Side-chain replacements in a nanobody against acetaldehyde dehydrogenase

The target was acetaldehyde dehydrogenase from Pseudomonadota: MPDRVVFTPSALALTRRLRETFGPLIFHLSGGCCEGSAPMCFRQSDFRVGAQDVRLGMIEGCPFYVGPAQFNYWACCQLTVDVTTDGGDSFSLEAAEGVRFIVRSRLFTDEEVAELEAAGPPPAGPIGPRPTAV

The starting nanobody, numbered sequentially like the target, was: QVQLVESGGGLVQAGGSLRLSCAASGFIFSIGAIHWYRQAPGKEREWVAAINRRTGETHYADSVKGRFTISRDNAKNTVYLQMNSLKPEDTAVYYCNVFKLEDDGVLTDYWGQGTQVTVSA

The predicted pose of the binder on its target:
Amino acid sequence: MPDRVVFTPSALALTRRLRETFGPLIFHLSGGCCEGSAPMCFRQSDFRVGAQDVRLGMIEGCPFYVGPAQFNYWACCQLTVDVTTDGGDSFSLEAAEGVRFIVRSRLFTDEEVAELEAAGPPPAGPIGPRPTAV
Amino acid sequence: QVQLVESGGGLVQAGGSLRLSCAASGFIFSIGAIHWYRQAPGKEREWVAAINRRTGETHYADSVKGRFTISRDNAKNTVYLQMNSLKPEDTAVYYCNVFKLEDDGVLTDYWGQGTQVTVSA
């Protein structure tokens, strides 16, 4: 079964660095109404996952979510997360390193679509109960 | 070309203070953070602190919060680590580090040579 989201080697290296600095991370692709919005990277403690947010995968133990409208748009595509130079202000954690996560996409093949459909929809909402600070 | 040189290490009694410097040269820089790491004998390298060079925002490992302060002097292109209330557990070689996106899209670590900090009981 194909992964719905993959990270390039540079994106993985950046993720590991951010985990060292900020602790457990979460990625969320929804930056408003614009097509091609870049994913945001937050501390898990600073971000509340919506009940309708769809989890596309786990990257280095960090969940990657997409908003429900964005999932409808991207459901047929594999997303590749890469790194580029930062062109502006951002609240995303990677801005501390002077870079930005970006997303590019490709359509799944017909075989990949069949495998994904057989596996059922990706999970939605927060990961199940776990210890958290009160 | 990015070059990093640490200084200011030494021997100090527990409860004492040291100030480390990381002089960056060969660049006026692309945006990024400067990090401090440390490595004690027989242990893995441990992240300590970071400062965003553009905004001045700072971050610390839990083991050093309240005791260490990272700061920057933009005019000297130098980052400092003020270490107060030192403990024997802080004994390590301290390294500064920059994580830079190269023109070919590869993220590359640049490391200094390190400076030894020894905290005696």
């Amino acid at each position: 079964m194909p992964d719905r989201v993959v990270f390039t080697p540079s994106a993985l290296a950046l993720t590991r660095r951010l985990r060292e600095t900020f602790g457990p991370l979460i990625f969320h692709l929804s930056g408003g109404c614009c097509e091609g919005s870049a994913p945001m990277c937050f501390r898990q403690s600073d971000f509340r996952v919506g009940a309708q947010d769809v989890r596309l995968g786990m990257i280095e133990g960090c969940p990657f979510y997409v908003g429900p409208a964005q999932f409808n748009y991207w459901a047929c595509c594999q997303l590749t997360v890469d790194v580029t130079t930062d062109g502006g202000d951002s609240f995303s954690l990677e801005a501390a390193e002077g870079v930005r996560f970006i997303v590019r996409s490709r359509l799944f093949t017909d075989e990949e679509v069949a495998e994904l459909e057989a596996a059922g929809p990706p999970p939605a909402g927060p990961i199940g109960p776990r210890p958290t600070a009160v | 070309q990015v070059q990093l040189v640490e200084s200011g290490g030494g021997l100090v009694q527990a409860g004492g203070s040291l100030r480390l410097s990381c002089a960056a040269s060969g660049f006026i820089f692309s945006i990024g953070a400067i990090h401090w790491y440390r490595q004690a004998p027989g242990k893995e390298r441990e992240w300590v602190a970071a400062i965003n060079r553009r905004t001045g925002e700072t971050h610390y490992a839990d083991s050093v919060k309240g005791r260490f302060t990272i700061s920057r002097d933009n005019a000297k292109n130098t980052v400092y680590l003020q270490m107060n209330s030192l403990k024997p557990e802080d004994t390590a070689v301290y390294y500064c580090n920059v994580f830079k996106l190269e023109d070919d899209g590869v993220l590359t670590d640049y490391w200094g040579q390190g400076t030894q900090v020894t905290v005696s009981a």

All structures and outcomes below were computed with a structural model, so they are plausible predictions that no experiment has checked.

Round 1 tried H35R in CDR1, which was predicted to bind worse. The histidine had rested against the target's R17 and hydrogen-bonded to its E97. Arginine formed a salt bridge with E97 but brought positive charge near R17, which may have outweighed the gain. The starting design remained the template, the best so far and the basis for the next replacement.

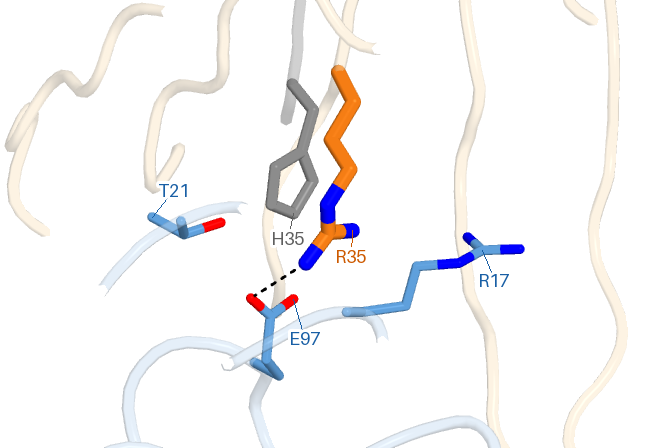
H35R is shown with the old side chain in gray, the new in orange, and target R17, T21 and E97 in blue. The close-ups each come from a single predicted structure, whose polar contacts are dashed; a bond that most other predictions lack is treated as absent in the text.

In round 2, G32V+V106E was predicted to bind far worse. Binder G32 had only grazed target A96, E97 and G98, as V106 had target S10. The variant could not be placed reliably, which such light contacts did not explain.

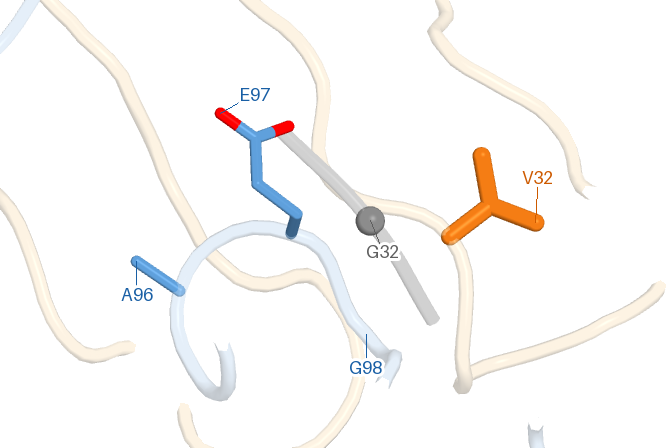
G32V is shown with target A96, E97 and G98.

H35G, in round 3, made predicted binding far worse and left no dependable pose. Glycine removed the side chain that had reached both target R17 and E97, suggesting that this space needed filling.

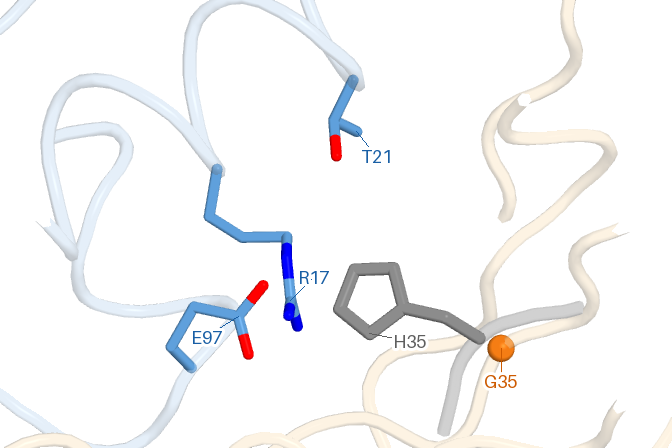
H35G is laid onto the template's pose beside target R17, T21 and E97.

Round 4 combined H35E+L107Q and was predicted to bind far worse, with its placement uncertain. Glutamate might have repelled target E97. In CDR3, glutamine put a polar group where leucine had nestled against target S10, L14 and V83. Either replacement could have been responsible.

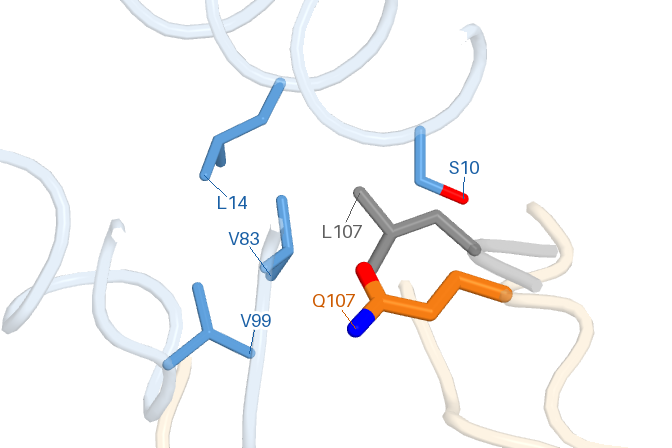
L107Q is laid onto the template's pose with target S10, L14, V83 and V99.

Round 5 combined H35R+H59W, was predicted to bind better, and became the template. Binder R35 still lay near the charge of target R17, but now hydrogen-bonded to that residue's backbone and to T21, and made salt bridges with E20 and E97. In CDR2, W59 covered target T21 and F22, as histidine had. Since H35R alone had lost, tryptophan made the difference here, perhaps by giving F22 a broader nonpolar face and letting the arginine settle differently.

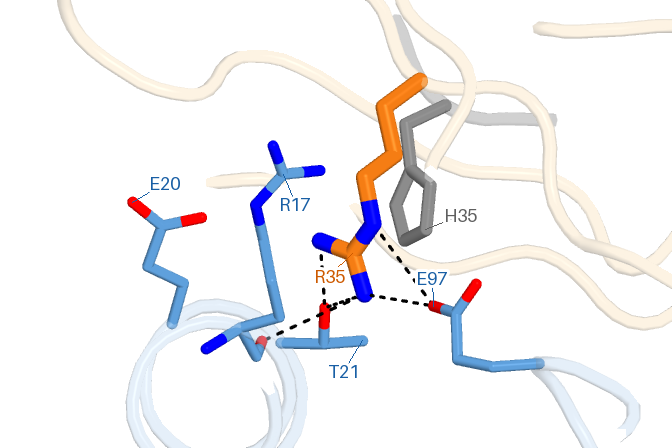
H35R is shown with target R17, E20, T21 and E97.

With G105Y+L107R in round 6, the nanobody was predicted to bind far worse. Binder G105 had skimmed target S10, while L107 had touched S10 and V83 and hydrogen-bonded to S10 through its own backbone. No reliable complex emerged. The loop may have needed glycine's flexibility, or the partly nonpolar patch may have disfavored a charge.

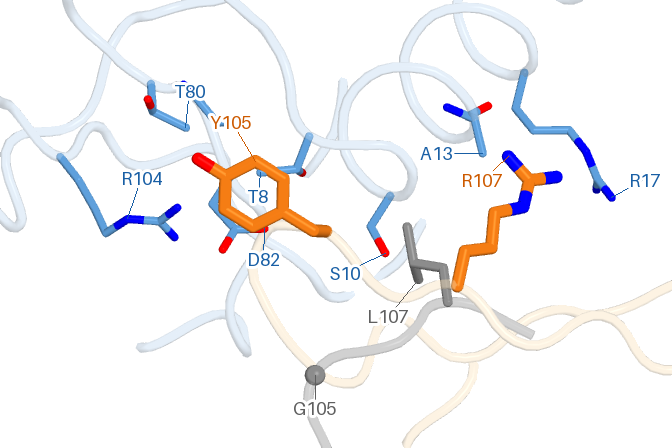
G105Y+L107R is overlaid on the template's pose near target residues including S10, A13 and R17.

Round 7 tested N97V in CDR3, and predicted binding was far worse. Asparagine had hydrogen-bonded to target R17. Valine is similar in size but its side chain cannot make that bond, and the loss of a trustworthy pose suggested that this polar contact mattered.

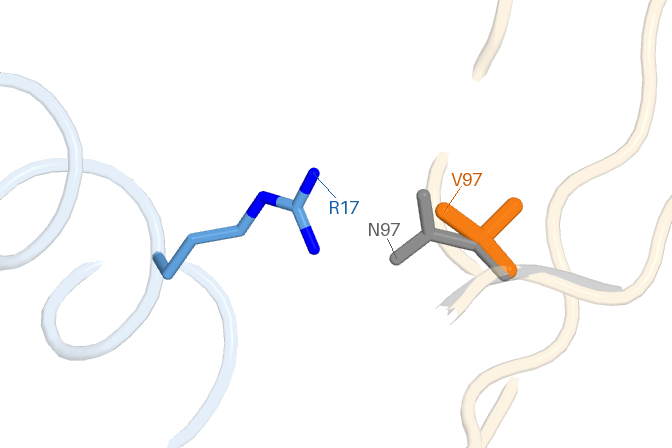
N97V is overlaid on the template's pose beside target R17.

N97K+D109E followed in round 8 and was predicted to bind far worse, with no clear binding arrangement. Both original residues had held target R17, N97 by a hydrogen bond and D109 by a salt bridge. Lysine probably repelled the arginine, although glutamate's extra length could also have contributed.

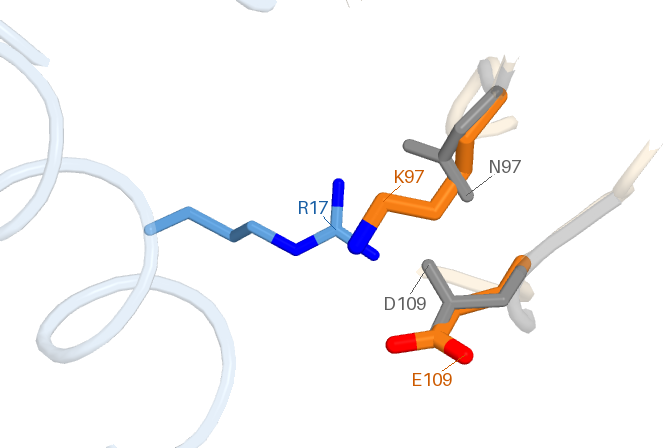
N97K+D109E is laid onto the template's pose around target R17.

In round 9, L101M+D109F was predicted to bind far worse and could not be placed with confidence. Binder L101 had lain against target T84, T85 and V99, and methionine kept its nonpolar character. Phenylalanine removed the charge that had paired with target R17, which seemed the likelier cause, though the two were not separated.

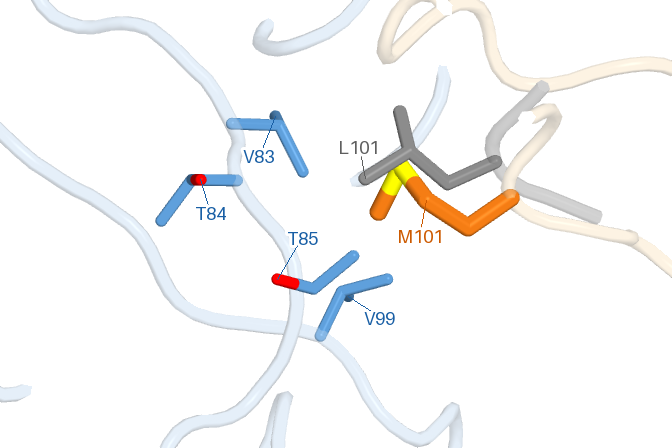
L101M is overlaid on the template's pose with target V83, T84, T85 and V99.

Round 10 introduced A33K+R35E, for which predicted binding was far worse and the pose unresolved. Binder A33 had shared a backbone-to-backbone hydrogen bond with target A96, and lysine added bulk and charge there. Reversing the charge at binder position 35 put an acid where arginine had paired with target E20 and E97.

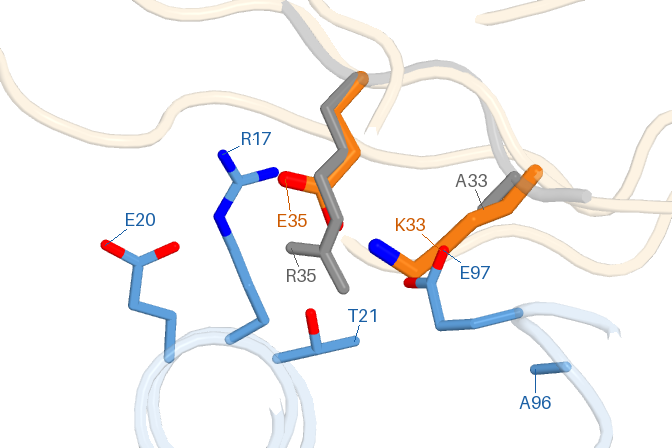
A33K+R35E is laid onto the template's pose with target R17, E20, T21, A96 and E97.

Round 11 took A33K alone, which was also predicted to bind far worse. Lysine was therefore enough to lose a reliable pose, even with binder R35 intact. Either its length or its charged tip may have fitted poorly beside target A96.

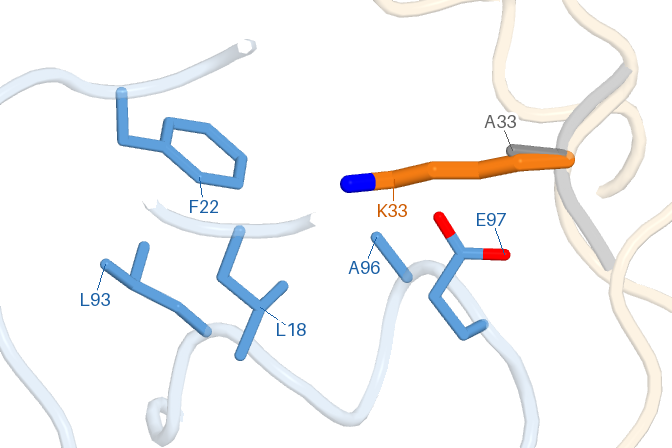
A33K is overlaid on the template's pose among target L18, F22, L93, A96 and E97.

A33M, in round 12, was predicted to bind better and was carried forward. Methionine lay against target A96 and E97, while alanine's backbone hydrogen bond disappeared, as did the contact between binder L107 and target V83. A long side chain evidently could fit, so lysine's problem had more likely been its charge.

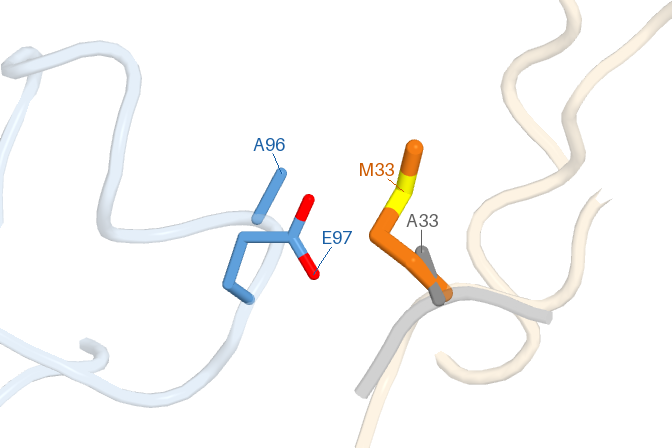
A33M is shown with target A96 and E97.

Round 13 brought I28T+F99L, which was predicted to bind better and became the template. Binder position 28 made no lasting target contact before or after. F99 had touched target A13, L14 and R17, whereas leucine touched only R17, and the binder's framework Y37 regained a hydrogen bond to R17. The smaller side chain may have let that arginine sit more comfortably, but neither replacement could be credited alone.

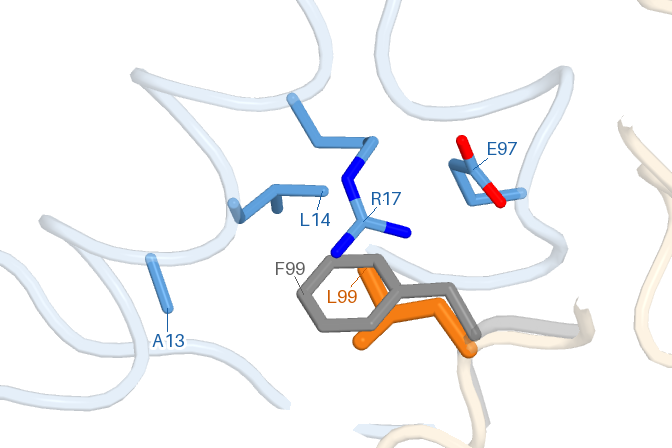
F99L is shown with target A13, L14, R17 and E97.

For N52Y+L101I in round 14, predicted binding was far worse. Tyrosine met target A96 as asparagine had, and isoleucine kept leucine's contacts with target V83, T84, T85 and V99. With the same partners throughout, the contacts did not explain the drop.

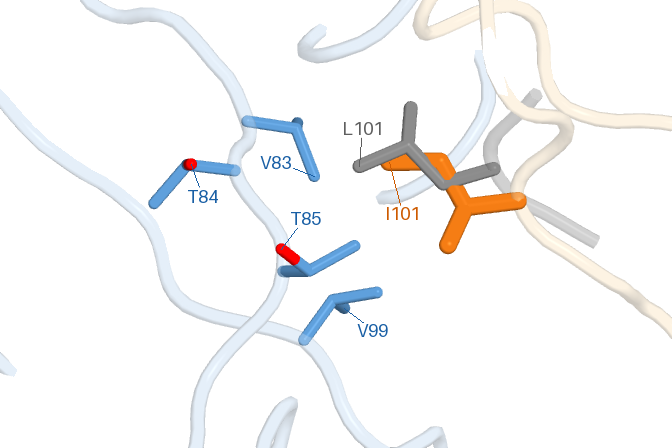
L101I is shown with target V83, T84, T85 and V99.

Round 15 paired N97S+L107F and was predicted to bind far worse. Phenylalanine still covered target S10, A13 and L14 and also reached V83 and V99, but lost the backbone hydrogen bond to S10. The shorter serine hardly reached target R17. The wider nonpolar contact apparently did not make up for the lost hydrogen bonds, consistent with the result for N97V.

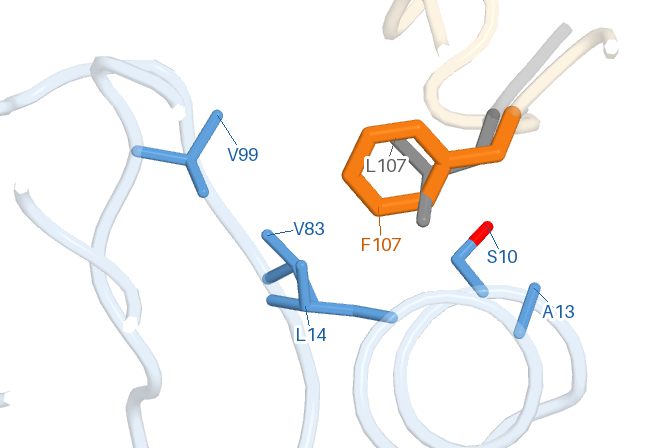
L107F is shown with target S10, A13, L14, V83 and V99.

In round 16, L99R was predicted to bind far worse and gave no credible complex. Leucine had rested directly on target R17, so another arginine in that spot probably brought like charges together.

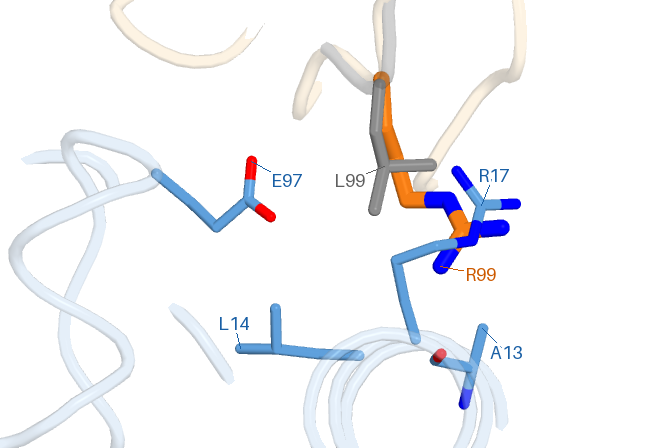
L99R is laid onto the template's pose with target A13, L14, R17 and E97.

M33R+R35H, in round 17, was predicted to bind far worse. Binder R33 kept methionine's contacts and added one with target F22, hydrogen bonds to the backbones of L93 and A96, and a salt bridge with E97. Binder H35 hydrogen-bonded to target E97 but lacked arginine's contacts with R17 and T21. Those losses, or the cost of burying a charge at position 33, may have outweighed the new bonds.

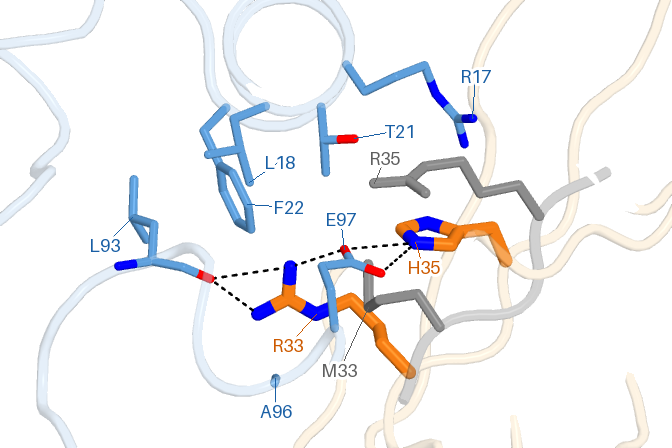
M33R+R35H is shown with target residues including R17, T21, F22, L93, A96 and E97.

Round 18 tried L99E+D109E, which was predicted to bind worse. Both glutamates formed salt bridges with target R17, but E99 also sat near the negative charge of target E97. Binder Y37 lost its hydrogen bond to R17, and binder G105 lost its backbone bond to target S10. The repulsion and lost bonds plausibly cost more than the extra salt bridge gained.

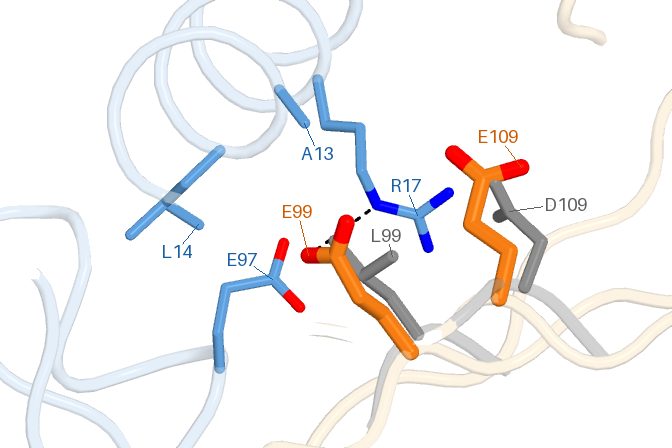
L99E+D109E is shown with target A13, L14, R17 and E97.

The best design overall was the template from round 13, carrying I28T+A33M+H35R+H59W+F99L. It was predicted to bind far better than the start, with a confidently modelled interface.

Its sequence was: QVQLVESGGGLVQAGGSLRLSCAASGFTFSIGMIRWYRQAPGKEREWVAAINRRTGETWYADSVKGRFTISRDNAKNTVYLQMNSLKPEDTAVYYCNVLKLEDDGVLTDYWGQGTQVTVSA

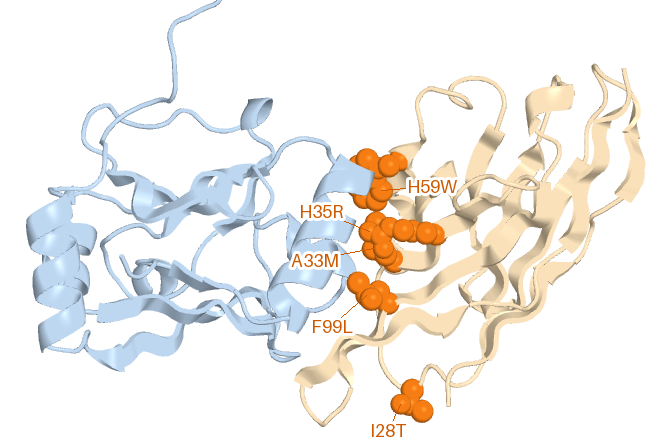
The whole final complex is shown with the target in pale blue, the binder in pale orange, and side chains that differ from the start as orange spheres.

The predictions favored a binder built around target R17, with an acid at binder position 109, hydrogen-bonding side chains at N97 and Y37, and an uncharged, nonpolar residue such as leucine at 99. Binder R35 paired with target E97, but was favored only alongside W59, which covered target T21 and F22. Nonpolar contacts completed the site: binder M33 lay on target A96 and E97, W47 on target E20 and T21, L101 on target V83 to T85 and V99, and L107 on target S10, A13 and L14. Binder N52 also touched target A96, and the backbones of G105 and L107 held target S10.

The predictions argued against positive charge at binder positions 33 and 99, emptying position 35, and giving up the hydrogen bond at 97. Less firmly, since the evidence came from paired replacements, they also disfavored acids near target E97, polar side chains at binder position 107, and removing the acid at 109.